# Reading a Nanobody Interface on a DUF971 Protein

The target, a bacterial DUF971 domain-containing protein: MVTLPTGFELAPQARELILTWTDGEVTRHDYTELRRLCPCANCEIERDKVRQSMGLRIISGTRPHPAAPLLLKVEPVGRYALRFEWEDGHSAGIYPFAFLREHRLE

The starting nanobody: QVKLQESGGGLVQPGGSLRLSCASSVPVETHFYNGWYRQAPGKQRELVAGIYEDGFTVYADSVKGRFTISRDDAKNTVFLQMNSLTTEDTAVYYCNAGIYRGGRVRNYWGQGTQVTVSS

Co-folded model of the target and the binder:
């Protein structure tokens, strides 16, 4: 049976996206992690640059962890992904459903 | 306020048929998803059938070929046709809808309708 989203709720005070699914499961997703893990090409390039610079640094705890922008809108893309529109204007990320089920808060 | 109202439940003999209806207080065109779920005593609520705004349907394996979900935009209603019923289909059936609201899709539930399949 194909597991697909049935709802996309925003909880801005908790900074969480809440997804409901056909199997009855509810998953929660932290805005900070979703924004950090955006799969668009530009964000992948930026993550690659950070990984390369971390090869020169041993202390990983020295990087700042800025608060993610608010998630403003969630749009389905076909039957395979969601597109997010963020408060910072970023909207290029297309997040496959399988990715979202893997990257959820426990 | 969005309301979903189920109807059409009742008592039926094995092998019989029922048609469940879910009337929506908002246009069905605003529904991203419509689903029927059921819960038997002592069991978790489970998907029976779902239909998306583009007409794509999903069914639980236990009901494939016997149940059909459909939408009627003119009647503002979602239906579940249940044929060849067995005692294993006895449950409370719930209508679910994911409805577009303000850049999100909010999930709504009806109150449930009892279906009892018994000799």
């Amino acid at each position: 049976m194909v597991t697909l989203p049935t709802g996309f709720e925003l909880a801005p005070q908790a900074r969480e996206l809440i997804l409901t699914w056909t199997d009855g499961e509810v998953t929660r997703h932290d805005y900070t992690e979703l924004r950090r893990l955006c799969p668009c090409a530009n964000c992948e390039i930026e993550r690659d640059k950070v990984r390369q610079s971390m090869g020169l640094r041993i202390i990983s705890g020295t990087r700042p962890h800025p608060a993610a922008p608010l998630l403003l809108k969630v749009e389905p893309v076909g039957r395979y992904a969601l597109r997010f529109e963020w408060e910072d204007g970023h909207s290029a990320g297309i997040y496959p459903f399988a990715f979202l089920r893997e990257h959820r808060l426990e | 306020q969005v309301k979903l109202q189920e109807s059409g439940g009742g008592l039926v003999q094995p092998g019989g048929s029922l048609r469940l209806s879910c009337a929506s207080s908002v246009p069905v065109e605003t529904h991203f998803y419509n689903g029927w779920y059921r819960q038997a005593p002592g069991k978790q609520r489970e998907l029976v059938a779902g239909i998306y705004e583009d007409g794509f349907t999903v069914y639980a394996d236990s009901v494939k070929g016997r149940f059909t979900i459909s939408r009627d935009d003119a009647k503002n209603t979602v239906f579940l046709q249940m044929n060849s019923l067995t005692t294993e289909d006895t449950a409370v059936y719930y209508c679910n809808a994911g409805i577009y609201r303000g850049g999100r899709v909010r999930n709504y539930w009806g109150q449930g309708t009892q279906v009892t399949v018994s000799s």

Residues are numbered sequentially along each chain, with no antibody scheme. The site spans the target's strand residues T6 to L10, T20, V74, P76 and L82, its loop residues L4, P5, T22 and V77 to Y80, and its helical F97. Every structure and binding effect here is computed, not measured. Each mutant alters the nanobody and is compared with the running best, initially the starting design.

## Near the target's N-terminus

Problem: Y59 in CDR2 only grazes target M1. What does Y59→L do?

Solution: The predicted stability of the complex is essentially unchanged, and the running best stays. Leucine finds no lasting partner, so this position probably contributes little.

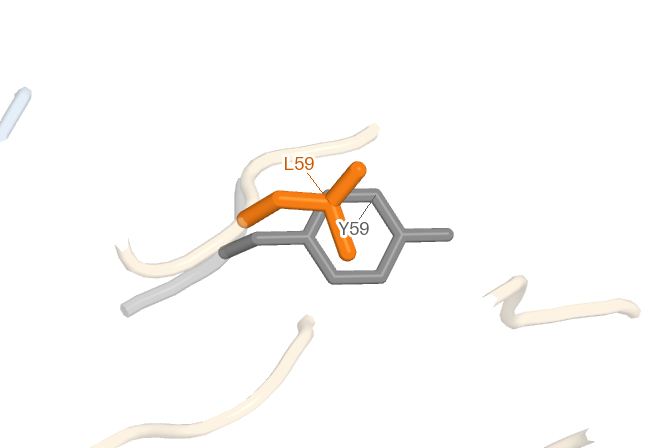
Y59→L, with no target residue near enough to draw; close-ups show the old side chain in gray, the new in orange and target residues in blue. Dashes in these pictures mark polar contacts in a single prediction; the description keeps to bonds found in a majority of the models.

Problem: Y33 in CDR1 rests against target T6 and T22. Can threonine do the same job, in Y33→T?

Solution: The substitution is predicted to destabilize the complex severely. No reliable binding arrangement emerges, perhaps because threonine is too short to replace the ring.

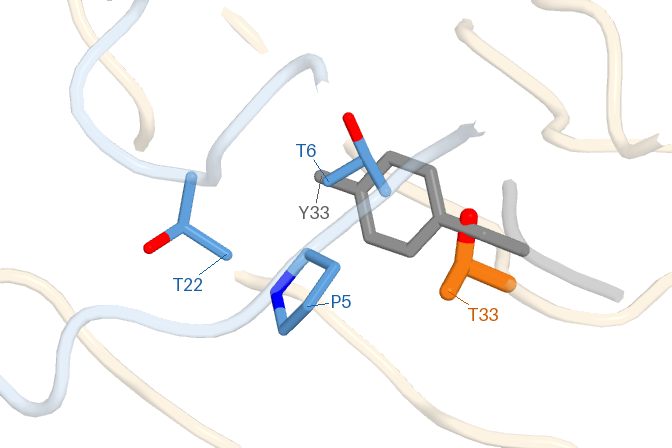
Y33→T beside target P5, T6 and T22.

## CDR3 along the target's strands

Problem: R106 lies against target E9 and forms a salt bridge with it. What happens when R106→E reverses the charge?

Solution: Predicted stability hardly moves, and the substitution is not kept. Glutamate still touches E9, although the salt bridges from both nanobody R106 and R104 disappear. A positive charge at 106 seems dispensable.

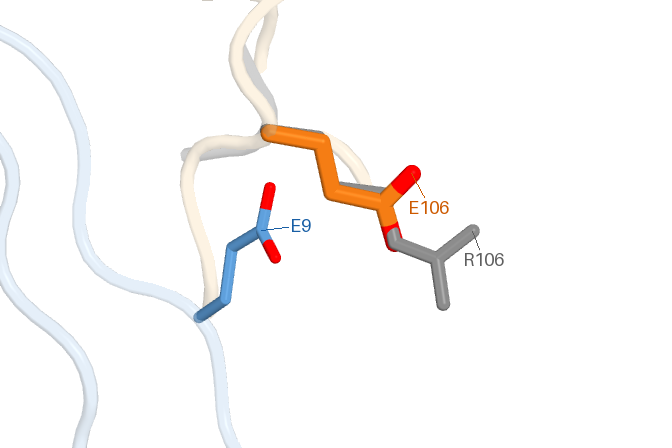
R106→E beside target E9.

Problem: N107 hydrogen-bonds to target T20 and the backbone of target T6. How does N107→R fare?

Solution: Arginine is predicted to destabilize the complex. It touches T20 but makes neither bond, and nanobody G103 loses its backbone bond to target V74. The long side chain probably cannot place its polar groups where asparagine does.

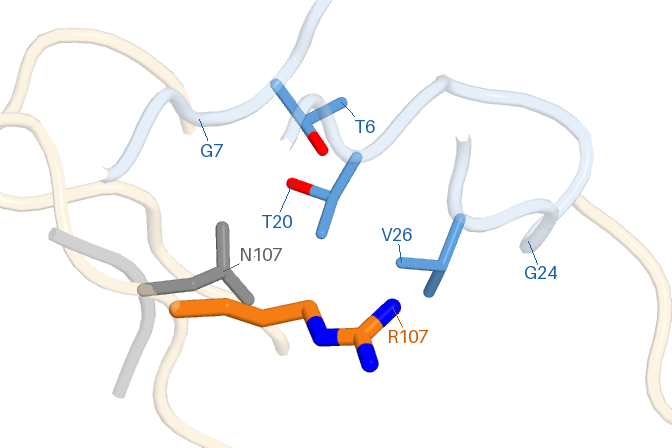
N107→R among target T6, G7, T20, G24 and V26.

## The stretch from target L4 to F8

Problem: Return to Y33, whose ring meets target T6 and T22. What does a flexible amide offer, in Y33→Q?

Solution: This mutant is predicted to destabilize the complex. Glutamine touches T6 and hydrogen-bonds to its backbone, but leaves T22. The new bond apparently does not repay the loss of a broad, flat surface.

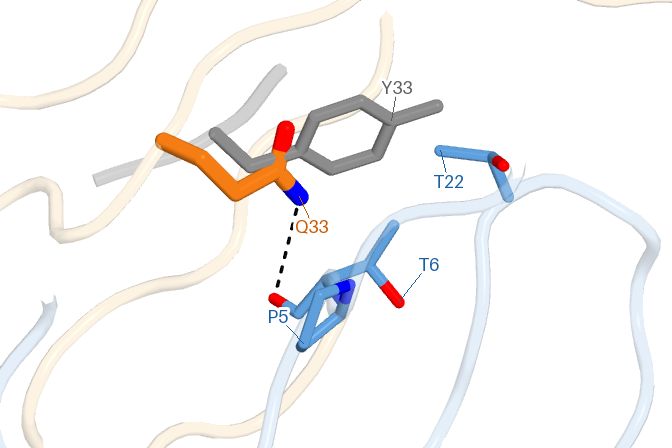
Y33→Q beside target P5, T6 and T22.

Problem: V105 in CDR3 sits against target G7 and F8, pairing backbone to backbone with F8. What follows from V105→K?

Solution: Lysine is predicted to destabilize the complex greatly, and the nanobody has no dependable placement. A long, charged side chain is likely a poor match for this close, largely nonpolar contact.

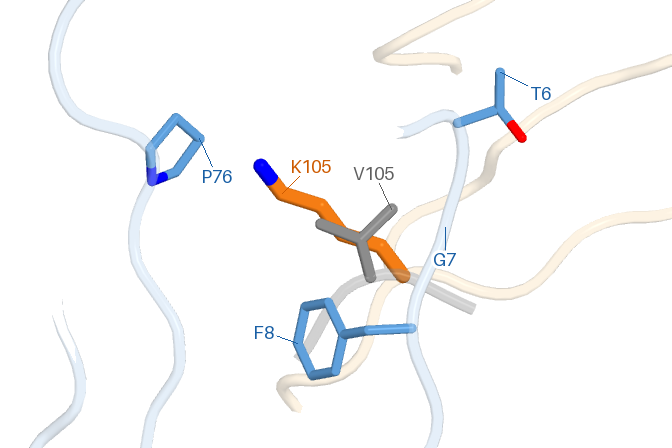
V105→K among target T6, G7, F8 and P76.

Problem: Y52 in CDR2 touches target L4 and hydrogen-bonds to the backbone of target P5. What about Y52→V?

Solution: A large destabilization of the complex is predicted. Valine touches target L4 and P76 but cannot make the hydrogen bond. The nanobody moves, losing its D54 salt bridge to target R79 and its G103 bond to target V74. Tyrosine's reach and hydroxyl may anchor the whole arrangement.

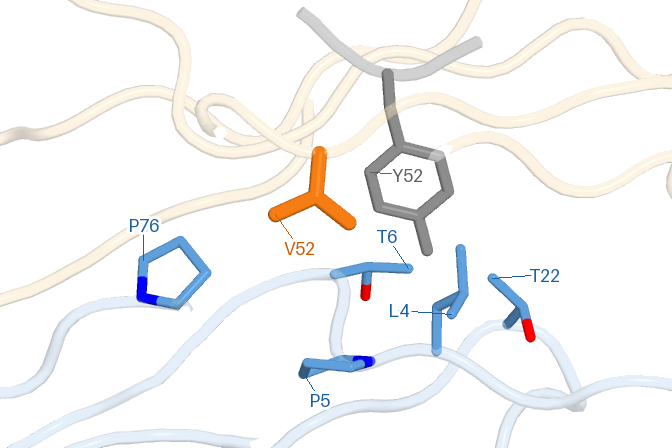
Y52→V among target L4, P5, T6, T22 and P76.

Problem: Y33→G removes the side chain lying against target T6 and T22. How does the interface respond?

Solution: The mutant is predicted to destabilize the complex sharply. Glycine keeps no consistent contact, and nanobody R104 loses its salt bridge to target E9. As with threonine, too little side chain seems to remain.

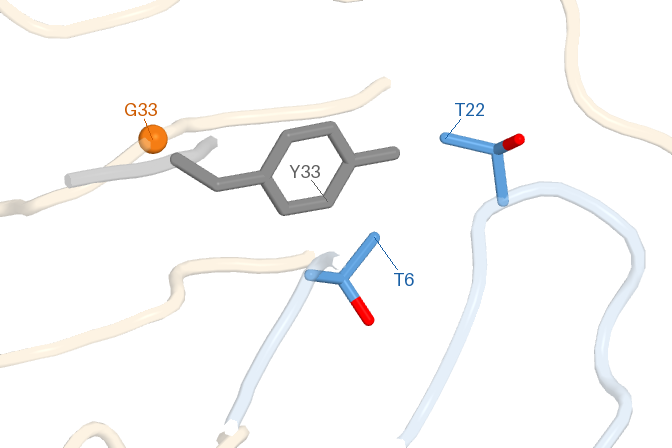
Y33→G beside target T6 and T22.

## Across the site, from target E9 to R79

Problem: R106 still contacts target E9 and pairs with its charge. What does the small, neutral side chain of R106→S do?

Solution: Serine is predicted to stabilize the complex, and this mutant becomes the running best. It hydrogen-bonds to E9. With nanobody R104 already supplying a positive charge, a compact donor may suit this spot better than either long, charged residue.

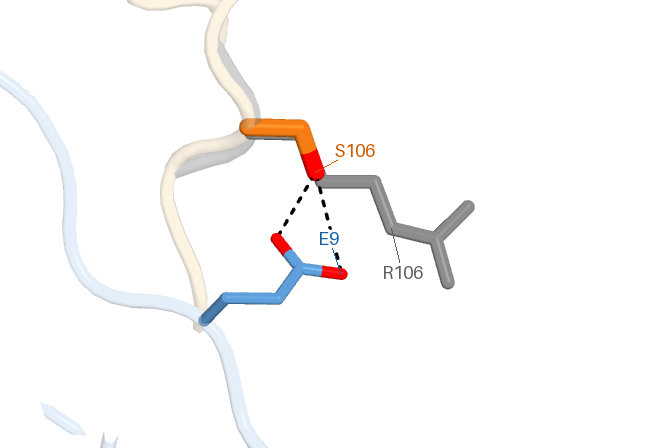
R106→S beside target E9.

Problem: Y33→F removes only the hydroxyl from the ring against target T6 and T22. Does that matter?

Solution: It does: the substitution is predicted to stabilize the complex and is carried forward. Phenylalanine keeps T6 but leaves T22, whose backbone also loses a hydrogen bond from nanobody Y37. Nanobody V58 gains target M1, and R104 gains target L10. Taken together, the mutants at 33 suggest that the ring matters and the hydroxyl is unnecessary.

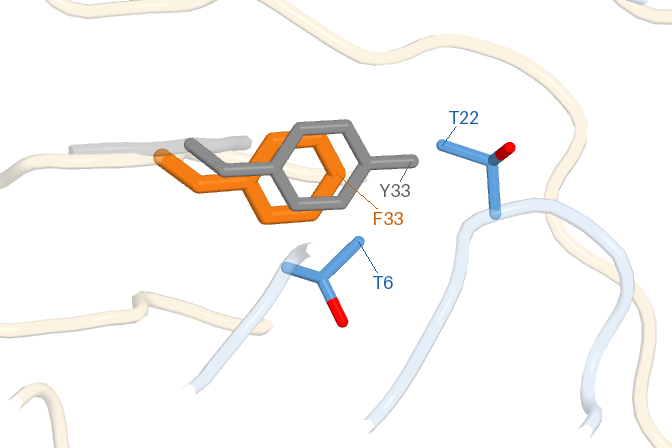
Y33→F beside target T6 and T22.

Problem: F56 in CDR2 lies against target V2, L4 and R79. With that arginine nearby, what does F56→D achieve?

Solution: Aspartate is predicted to destabilize the complex. It merely brushes R79 and forms no salt bridge. Nanobody Y52 picks up R79, while V58 loses target M1. The ring's nonpolar coverage is probably worth more than a nearby opposite charge.

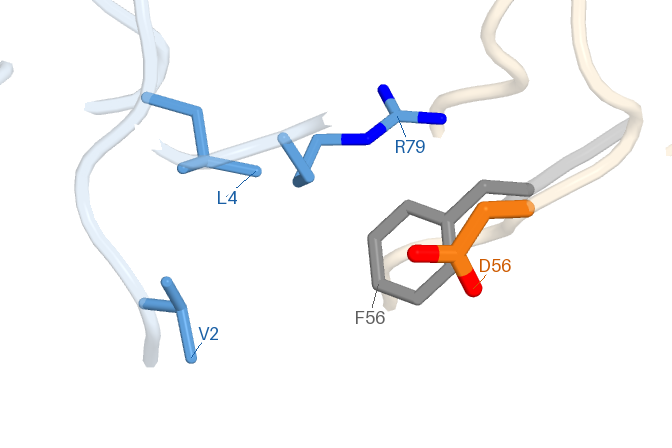
F56→D beside target V2, L4 and R79.

Problem: V105 contacts target G7 and F8 and bonds to the F8 backbone. How does V105→L compare?

Solution: Destabilization of the complex is predicted, although leucine keeps those contacts. Nanobody Y52 and D54 gain packing with target R79, and Y100 with target V74. However, F32 leaves target T6, and R104 and S106 lose their bonds to target E9. Valine's compact, strand-favoring shape may position its neighbors better.

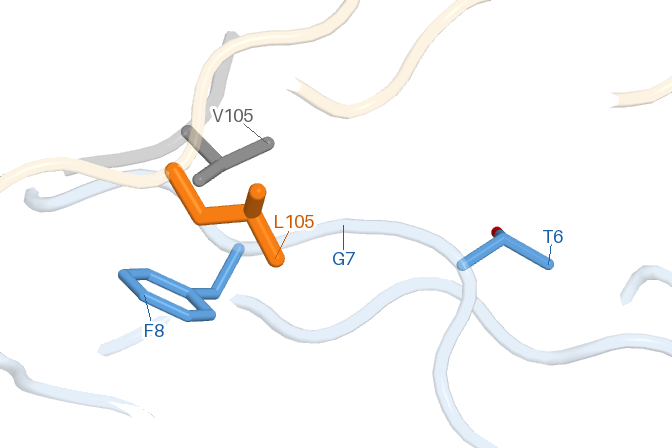
V105→L beside target T6, G7 and F8.

Problem: D54 in CDR2 forms a salt bridge with target R79. What results when D54→N removes the charge?

Solution: Asparagine is predicted to stabilize the complex, giving a new running best. It meets target P76 and hydrogen-bonds to the backbone of target G78 as the nanobody resettles. Nanobody F32 gains target G7, and Y52 gains target P76 and F97. Meanwhile Y52 and F56 leave target L4, and G103 loses its bond to target V74. Unlike a carboxylate, an amide can donate to a backbone carbonyl, which may favor this new seating.

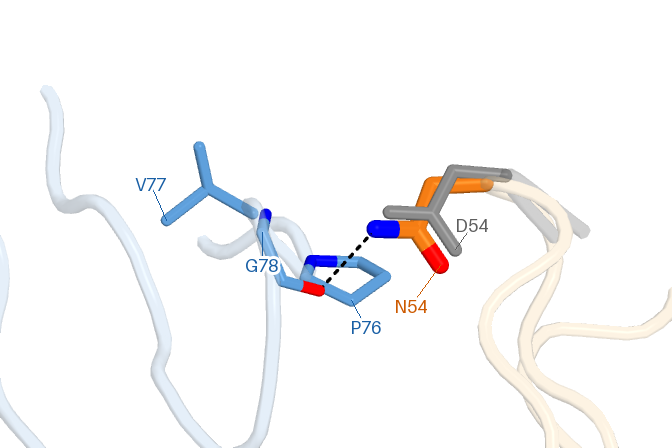
D54→N beside target P76, V77 and G78, with the old binder laid onto the new pose.

## The surface from target T6 to L10

Problem: N107 now touches target T6 and hydrogen-bonds to it and to target T20. What does the extra methylene of N107→Q change?

Solution: The longer amide is predicted to destabilize the complex, even though it keeps both partners and adds a bond to the T6 backbone. Nanobody F56 and V58 leave target Y80 for target G78 and R79, respectively, and N54 bonds to the backbone of target P76. These contacts do not clearly explain the result, though arginine also suggests that extra length fits poorly.

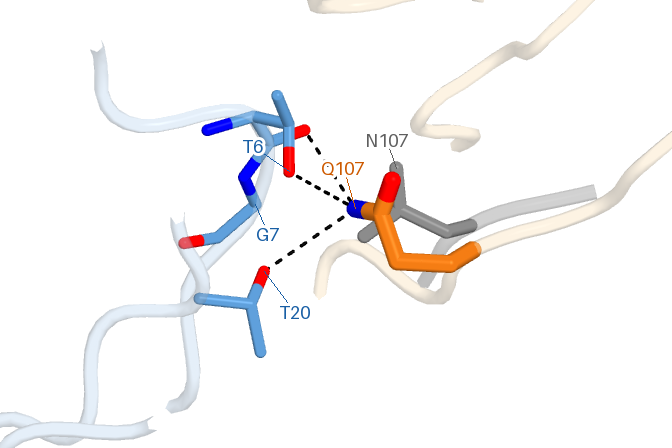
N107→Q beside target T6, G7 and T20.

Problem: F32 in CDR1 nestles among target T6, G7, F8 and P76. How is F32→E received?

Solution: Glutamate is predicted to destabilize the complex drastically, leaving no trustworthy bound model. It probably forfeits the ring's packing while forcing a charge into a mostly nonpolar patch.

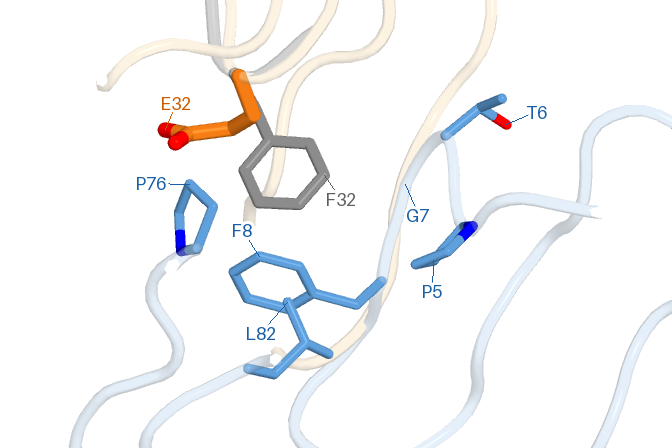
F32→E among target P5, T6, G7, F8, P76 and L82, with the mutant laid onto the earlier design's pose.

Problem: G103 in CDR3 now only skims target L10. What does adding a ring, with G103→Y, bring?

Solution: The mutant is predicted to destabilize the complex. Tyrosine makes only glancing contact with target F8, E9 and L10. Nanobody F56 and V58 again leave target Y80, while F56 gains target G78 and N54 bonds to the backbone of target P76. The cause is unclear, but the loop may need glycine's flexibility.

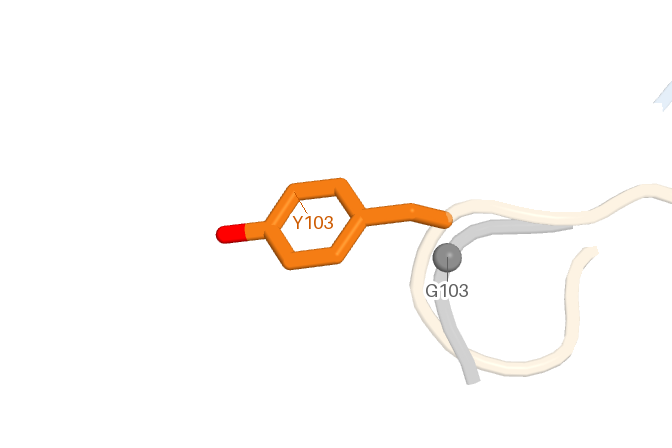
G103→Y, with no target residue near enough to draw.

## What the target asks of a binder

The best design carries Y33→F + D54→N + R106→S. It has a confidently modelled interface and is predicted to form a far more stable complex than the starting nanobody.

Its sequence: QVKLQESGGGLVQPGGSLRLSCASSVPVETHFFNGWYRQAPGKQRELVAGIYENGFTVYADSVKGRFTISRDDAKNTVFLQMNSLTTEDTAVYYCNAGIYRGGRVSNYWGQGTQVTVSS

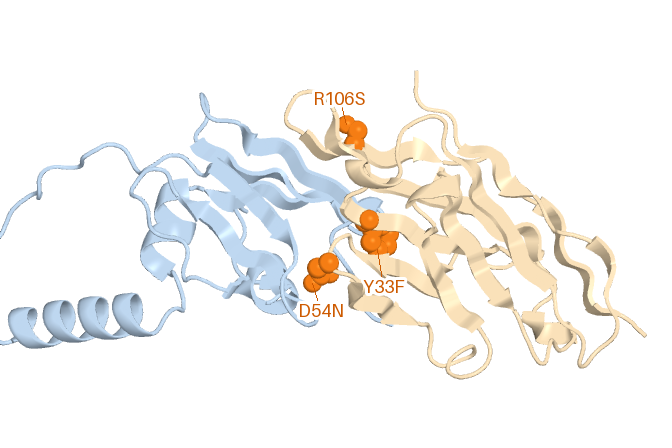
The final complex, with the target pale blue, the binder pale orange and side chains that differ from the start as orange spheres.

The predictions favor an aromatic core on the nanobody: F32 against target T6 to F8 and P76, F33 against target T6, Y52 bonding to the backbone of target P5, and F56 against target R79 and Y80. In CDR3 they favor compact V105 paired with target F8, glycine at 103, and the short amide of N107 between target T6 and T20.

Small, neutral polar residues are preferred at 54, which bonds to target G78, and at 106, although serine's bond to target E9 does not persist in the final model. Nanobody R104 supplies the salt bridge there.

The predictions argue against replacing the core rings with small or charged residues, enlarging 103, 105 or 107, and assuming that a charged target residue always calls for an opposite charge.